The target is a bacterial type II toxin-antitoxin system antitoxin of the MqsA family, possibly a single domain of it: MKCVICKNGETHHGHVTVTVEREQLIVIIKDVPAEVCSNCGEYYLSEPIAKTVLTQGEEAVKKGIEVEIRRFAA

The starting binder is an antibody Fv: VH: EVQLVESGGGLVQPDGSLRLSCAVSGYVKYSPFSINWIRQAPGKGLEWVASVDWTGYTAYNPSVKGRITISRDDSKNTFYLQMNSLRAEDTAVYYCARLRLQLGENYINVWGQGTLVTVSS VL: DIQLTQSPSSLSASVGDRVTITCRASQSIIDSYRKSLNWYQQKPGKAPKLLIYAISNLQSGVPSRFSGSGSGTDFTLTISSLQPEDFATYYCQQYYSLRLTFGQGTKVEIK

Predicted starting complex, target first:
């Protein structure tokens, strides 16, 4: 699709790193499926993917570990 | 294209209340971001007021905590700044700004044009 | 909270001059996962515009005469050869866990 942020690029299927931050805590979720703009790098998640990322992020935040790195799991 | 348009500014009495709106056009939902209210008093620098991210998590400048609430209405793609107990020092242009969230590279990439709030007796 | 102090508060310069603006953080804001120290330009009556993100990355469409550097608590914005359109106010800004801090600004004026 046409990128709605830069208005100069097309998006393509790819994988991105998404973060969820809560104060000192950071959850890093690697290999998240996304549409990625080839011009500016802005990315867009589908609704199911976004909900899964949020669930995984909130689960990890509850552990209280300052930095957690995990991979996306469908 | 993503655009941010602020509204709701105006003249208000001390100790009064005002609700600012930030209407977002374009695709913002499911793109990791935060919406940030940033104000600028006449002749002064930029001051962060409040933020809400795509997960619904909020943060506030301590100087305004307890008086100001940020919220969003997904059905209208609009973000709000409710300001209560307003004081003269709250007089400023209020900007709505979209911050891109990416590990270690979080920056504002879209600004609104601002809305003026004047608190005068 | 983290405070950002810019230096100088204002400066006068001629077209063609090399200009350096500094930003000092009250505590270190850089680690393996956090490097969100950004620079914005603001002209009168306009919203700010991004110049440099994550310390040294040039935003798309920003002229290469702008550059950023720094580490730990000390950061700089440099304009290698000042142009007429560069007379503006410049702000550094940091991000930490949804919280933002701006420097007080540096006004660059024509000599």
């Amino acid at each position: 699709m046409k990128c709605v942020i830069c208005k100069n690029g097309e998006t393509h299927h790819g994988h991105v790193t998404v973060t969820v931050e809560r104060e000192q805590l950071i959850v890093i979720i690697k290999d998240v499926p996304a549409e990625v703009c080839s011009n500016c790098g802005e990315y867009y998640l589908s609704e199911p993917i976004a909900k899964t990322v949020l669930t995984q992020g909130e689960e990890a935040v509850k552990k209280g570990i300052e930095v957690e790195i995990r991979r996306f799991a469908a | 294209e993503v655009q941010l348009v602020e509204s709701g500014g105006g003249l208000v009495q001390p100790d009064g209340s005002l609700r600012l709106s930030c209407a977002v056009s374009g695709y913002v939902k499911y793109s990791p971001f935060s919406i940030n209210w940033i104000r600028q008093a006449p002749g002064k620098g930029l001051e962060w007021v409040a933020s809400v991210d795509w997960t619904g998590y909020t943060a506030y400048n301590p100087s305004v905590k307890g008086r100001i609430t940020i919220s969003r209405d997904d059905s209208k793609n609009t973000f709000y700044l409710q300001m209560n107990s307003l004081r003269a020092e709250d007089t400023a242009v209020y900007y709505c700004a979209r911050l891109r969230l990416q590990l270690g590279e979080n920056y504002i990439n879209v600004w609104g044009q601002g809305t003026l709030v004047t608190v005068s007796s | 909270d983290i405070q950002l102090t810019q230096s100088p508060s204002s400066l006068s310069a001629s077209v063609g001059d090399r200009v350096t603006i500094t930003c000092r953080a009250s505590q270190s804001i850089i680690d393996s996962y956090r490097k969100s120290l950004n620079w914005y330009q603001q002209k009168p009556g306009k919203a700010p515009k991004l110049l440099i993100y994550a310390i040294s990355n040039l935003q798309s469409g920003v002229p290469s005469r702008f550059s950023g550097s720094g580490s730990g608590t000390d950061f700089t914005l440099t304009i290698s050869s000042l142009q007429p359109e560069d007379f503006a106010t410049y702000y550094c800004q940091q991000y930490y866990s949804l919280r933002l801090t701006f420097g007080q600004g540096t006004k660059v004026e024509i000599k």

Binder residues are marked HC (heavy chain) or LC (light chain), unmarked residues belong to the target, and numbering is sequential along each chain. All structures and binding effects are computed, not measured.

The site spans a stretch around acidic E42 and aromatic Y43 and Y44, a hydrophobic patch including L45 and L54, and the charged E21–R22–E23 segment. CDR-H1 and CDR-H3 meet the first region, CDR-H2 reaches the patch and R22, and the light chain contacts E21, E23 and the strand residues I28, V67 and I69. The starting design serves as the first lead.

HC S31→T with HC Y57→I is disfavored by the calculation. The serine hydrogen-bonds to E42 and the Y43 backbone, whereas threonine, perhaps hindered by its branching, makes only marginal contact. Isoleucine still packs against R22 but has no hydroxyl to offer E23, and the salt bridge from HC D53 to R22 also disappears.

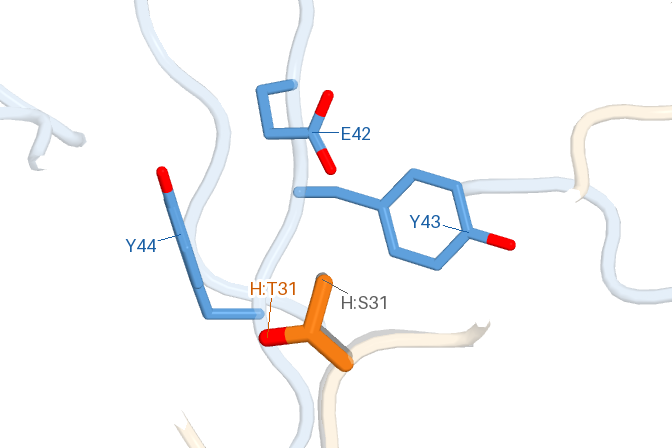
HC S31→T near E42, Y43 and Y44, with the old side chain gray, the new one orange and target residues blue. Dashes in these pictures mark polar contacts in a single prediction; the text goes by what most predictions agree on, which may be fewer bonds.

With HC Y30→W, HC S31→N and HC R100→A, the modelled interface improves, and this mutant becomes the current lead. Tryptophan keeps the backbone hydrogen bond to L45 and the packing on L45, E47 and A50, but loses the bond to E47. Asparagine preserves the serine's contacts, while alanine gives up a salt bridge to E42. New contacts elsewhere, from HC L101 to Y43 and HC W54 to L54, may compensate, but no single substitution can be credited.

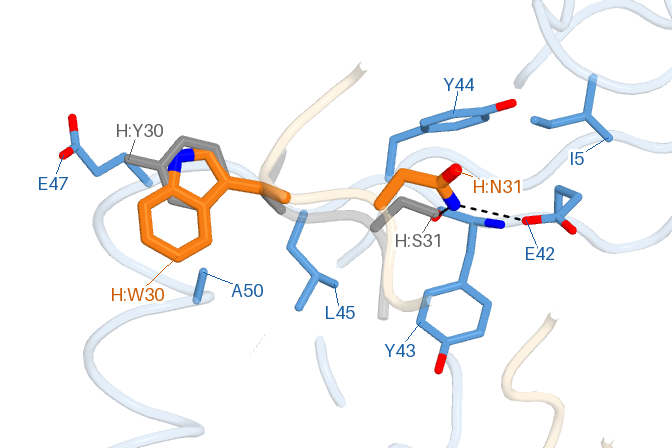
HC Y30→W and HC S31→N beside E42, Y43, L45 and E47.

HC N31→D with HC Q102→Y is predicted to be strongly deleterious. Aspartate cannot donate the amide's hydrogen bonds to E42 and the Y43 backbone, and its charge probably repels E42. The tyrosine trades a bond to the G41 backbone for contacts with E42 and Y43, and HC W30 loses its backbone bond to L45.

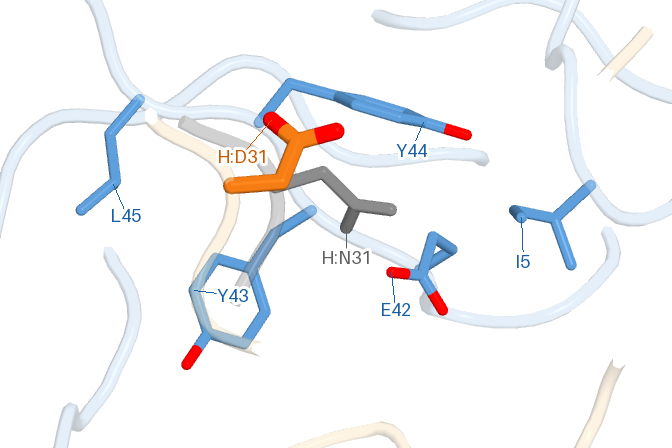
HC N31→D near E42, Y43 and Y44.

Combining HC W54→Y and LC R34→Y is heavily disfavored, and the mutant cannot be placed reliably on the target. In the current lead, the tryptophan covers L45, V53 and L54, while the arginine pairs with E21 and rests on I26. Either change could be responsible.

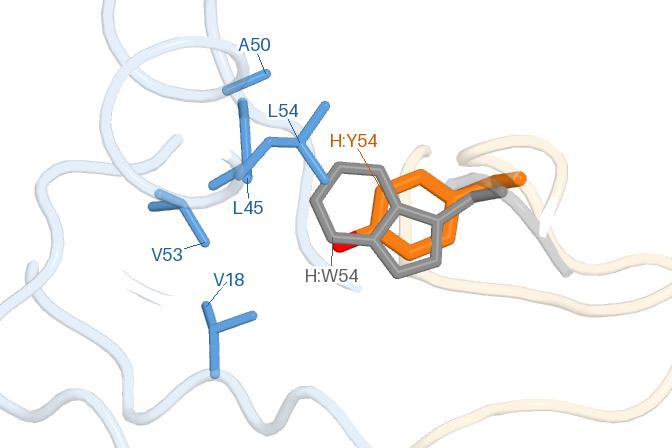
HC W54→Y, laid onto the earlier design's pose, near L45, V53 and L54.

LC R34→Y with LC Y96→R is predicted to be neutral and is not retained. The new tyrosine keeps the I26 packing and replaces the E21 salt bridge with a hydrogen bond, while LC R96 loses contact with Q24. Tolerance of LC Y34 here suggests that HC W54→Y caused the preceding loss, perhaps because a smaller, more polar ring covers the hydrophobic patch poorly.

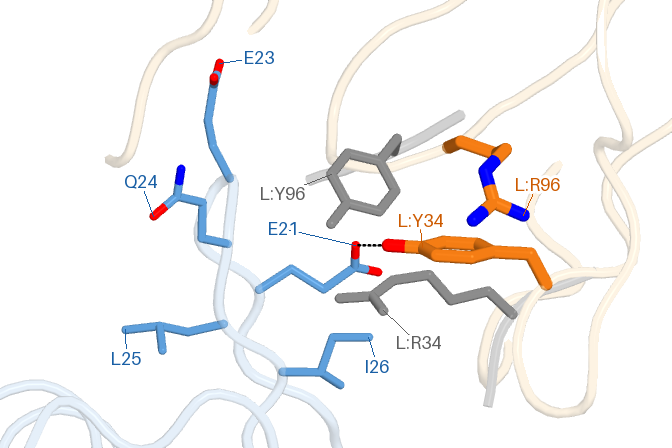
LC R34→Y and LC Y96→R near E21, Q24 and I26.

On introducing HC N31→M and HC Q102→N, the modelled interface deteriorates. Methionine packs against I5, E42 and Y44 without the asparagine's hydrogen bonds, and the shorter HC N102 no longer reaches the G41 backbone. Added packing appears not to make up for the lost polar contacts.

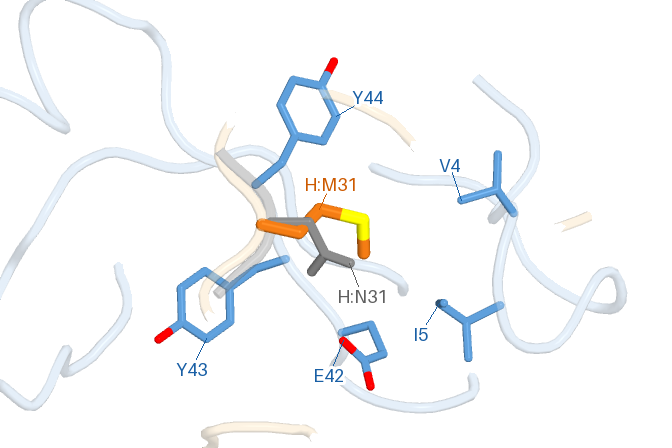
HC N31→M among I5, E42, Y43 and Y44.

HC W30→Y, HC P32→V and LC D31→S together leave predicted binding essentially unchanged, so the lead stands. Tyrosine restores the hydrogen bond to E47, valine packs on Y43 and L45 as proline does, and LC position 31 has no stable contact in either form. Lost contacts from HC W54 to L54 and HC Y57 to E23 may offset any gain.

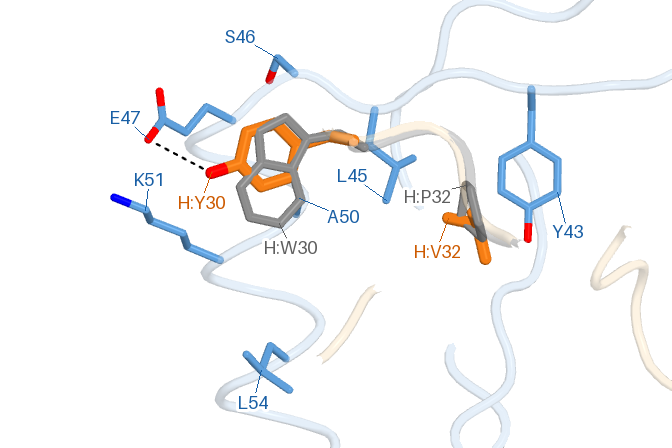
HC W30→Y and HC P32→V near Y43, L45 and E47.

The calculation is indifferent to HC P32→I, HC L101→F and LC S97→T, which are not carried forward. Isoleucine retains the packing on Y43 and L45. Phenylalanine keeps the backbone bond to Y43 and adds packing on E21, possibly balancing the hydrogen bonds to E21 and E23 that LC position 97 loses.

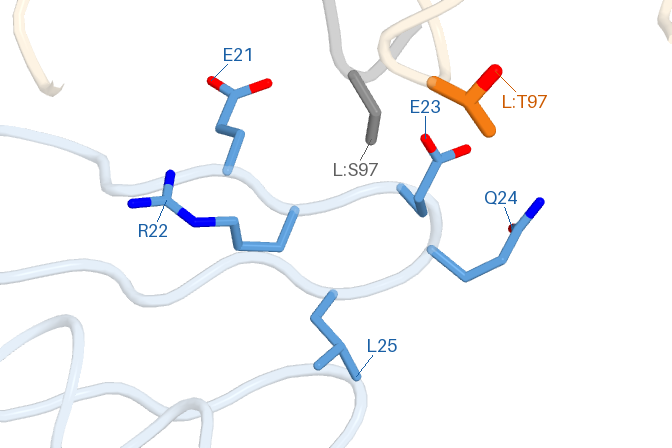
LC S97→T beside E21, E23 and Q24.

HC W30→Y with LC K35→Y is predicted to be beneficial and becomes the current lead. HC Y30 again donates a hydrogen bond to E47, and HC L103 gains packing on T19. LC position 35 makes no lasting contact before or after. Because the same HC substitution appeared in a neutral mutant, the E47 bond alone may not explain the gain.

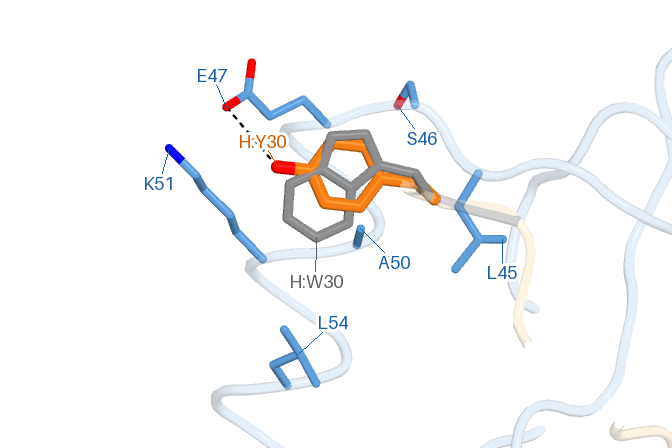
HC W30→Y against L45, E47 and A50.

HC D53→E, HC Y57→R and HC Y107→T make the modelled interface deteriorate sharply. Glutamate maintains the R22 salt bridge, and the tyrosine removed from HC position 107 only grazed C40. The likeliest cause is HC R57, which sets a positive charge beside R22 and loses the bond to E23. HC T55 also loses its bond to R22.

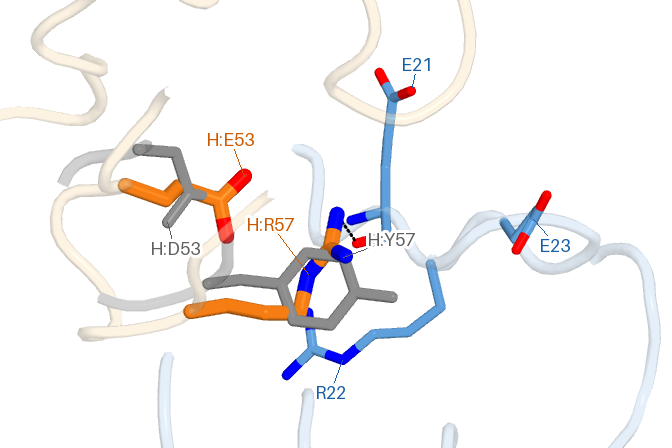
HC Y57→R and HC D53→E near R22 and E23.

The calculation strongly disfavors HC P32→K with HC T55→W and finds no dependable binding geometry. The proline packs on Y43, and the threonine bonds to R22 while touching L54. A charge at the former position or a bulky ring at the latter could plausibly disrupt the fit.

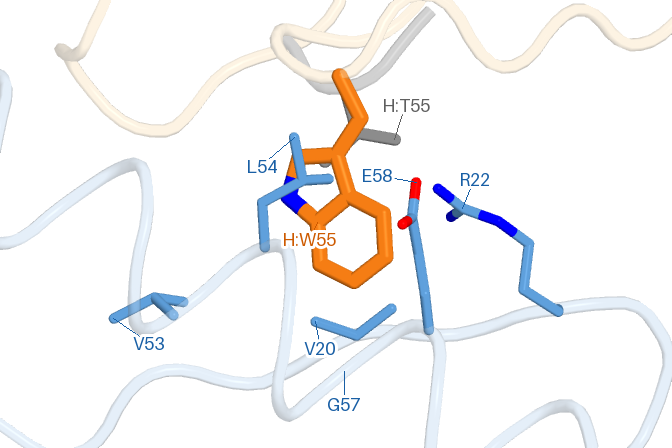
HC T55→W near R22, V53 and L54.

HC A100→R, HC N109→K and LC I55→A are favored by the calculation and carried forward. Arginine restores the E42 salt bridge and bonds to the C40 backbone, a good match for this acidic region. The lysine forfeits the asparagine's bond to E42, and LC position 55 stays out of steady contact. LC R34 also gains a salt bridge to E66, so the benefit cannot be assigned to HC R100 alone.

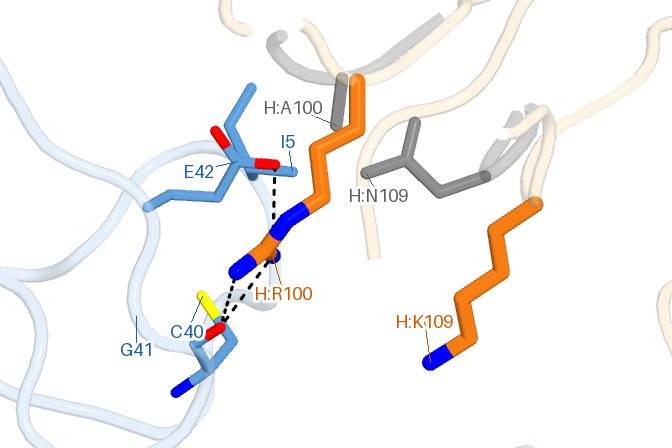
HC A100→R and HC N109→K near C40, G41 and E42.

For HC W54→T, HC Y57→K and LC S97→A, the predicted effect is severely deleterious, with no trustworthy model of the complex. Threonine removes the ring covering V18, L45 and L54, lysine replaces a tyrosine that engages R22 and E23, and alanine removes a hydroxyl beside E23. Lost hydrophobic cover and repulsion from R22 would both fit earlier mutants.

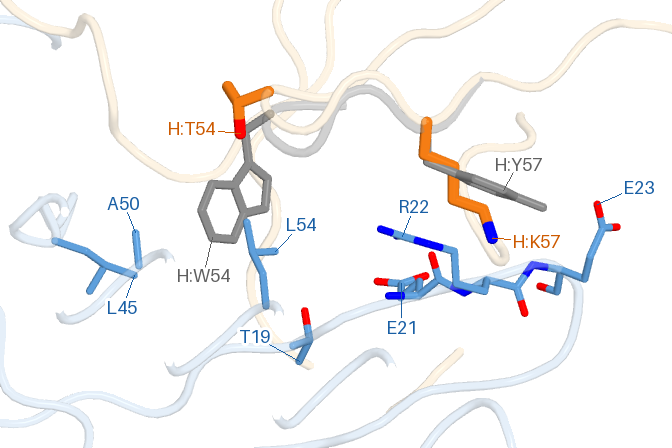
HC Y57→K and HC W54→T, laid onto the earlier design's pose, near R22, E23, L45 and L54.

The modelled interface deteriorates markedly with HC D53→Y and HC R100→L. The salt bridges to R22 and E42 are lost, as are hydrogen bonds from HC T55 and HC Y57. Since an earlier lead tolerated alanine at HC position 100, disruption around R22 is probably the larger cost.

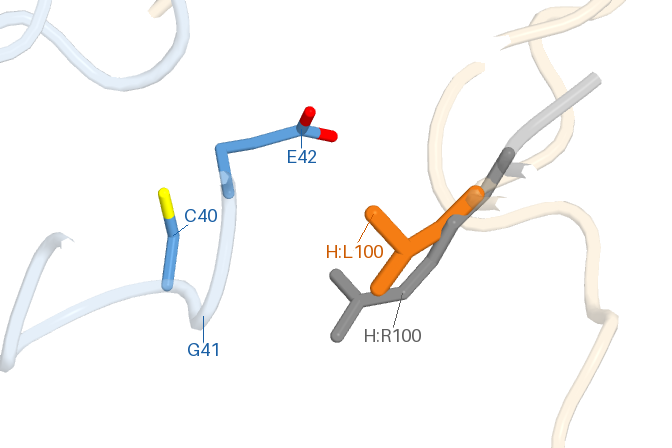
HC R100→L near C40, G41 and E42.

HC Y30→H, LC Y33→F and LC R99→S are predicted to be highly deleterious together. Histidine still touches E47 and A50 but loses the E47 hydrogen bond and all contact with L45. Phenylalanine keeps V67 but shifts from I28 and I69 to I26, and serine abandons the E23 salt bridge. These losses cannot be weighed separately.

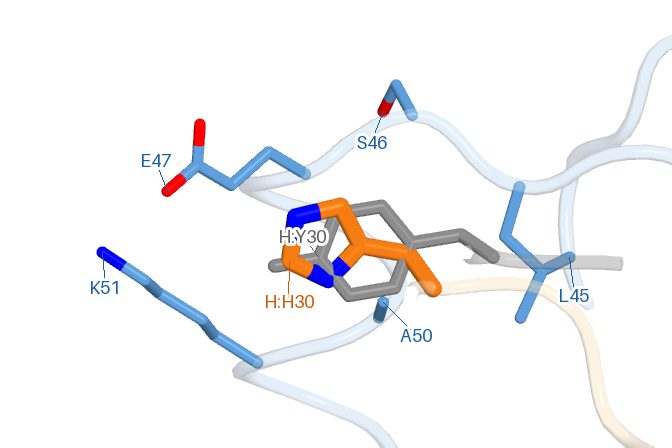
HC Y30→H near L45, E47 and A50.

The best design overall carries HC S31→N, HC N109→K, LC K35→Y and LC I55→A, with HC Y30 and HC R100 back to their starting identities. It is predicted to bind far better than the starting Fv, with a confidently modelled interface.

Its sequence is: VH: EVQLVESGGGLVQPDGSLRLSCAVSGYVKYNPFSINWIRQAPGKGLEWVASVDWTGYTAYNPSVKGRITISRDDSKNTFYLQMNSLRAEDTAVYYCARLRLQLGENYIKVWGQGTLVTVSS VL: DIQLTQSPSSLSASVGDRVTITCRASQSIIDSYRYSLNWYQQKPGKAPKLLIYAASNLQSGVPSRFSGSGSGTDFTLTISSLQPEDFATYYCQQYYSLRLTFGQGTKVEIK

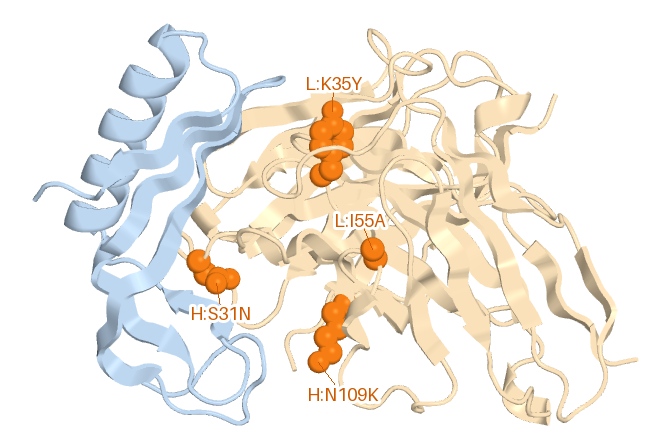
The final complex, with the target pale blue, the binder pale orange and side chains that differ from the start as orange spheres.

Against this target, the predictions favor large aromatics on the hydrophobic patch: tyrosine or tryptophan at HC 30, with a backbone bond to L45, and tryptophan at HC 54. Around E42, they favor a compact hydrogen-bond donor such as asparagine at HC 31, supported by HC R98, HC R100 and HC Q102. R22 is best met by HC D53, HC T55 and HC Y57, E23 by LC R99, and the hydrophobic strand residues by LC Y33 and HC L103. Proline, valine and isoleucine all appear acceptable at HC 32. Although these changes were tested only in combination, the calculations argue against acidic, branched or nonpolar residues at HC 31, positive charge at HC 57, smaller side chains at HC 54, and bulky replacements at HC 53 or HC 55.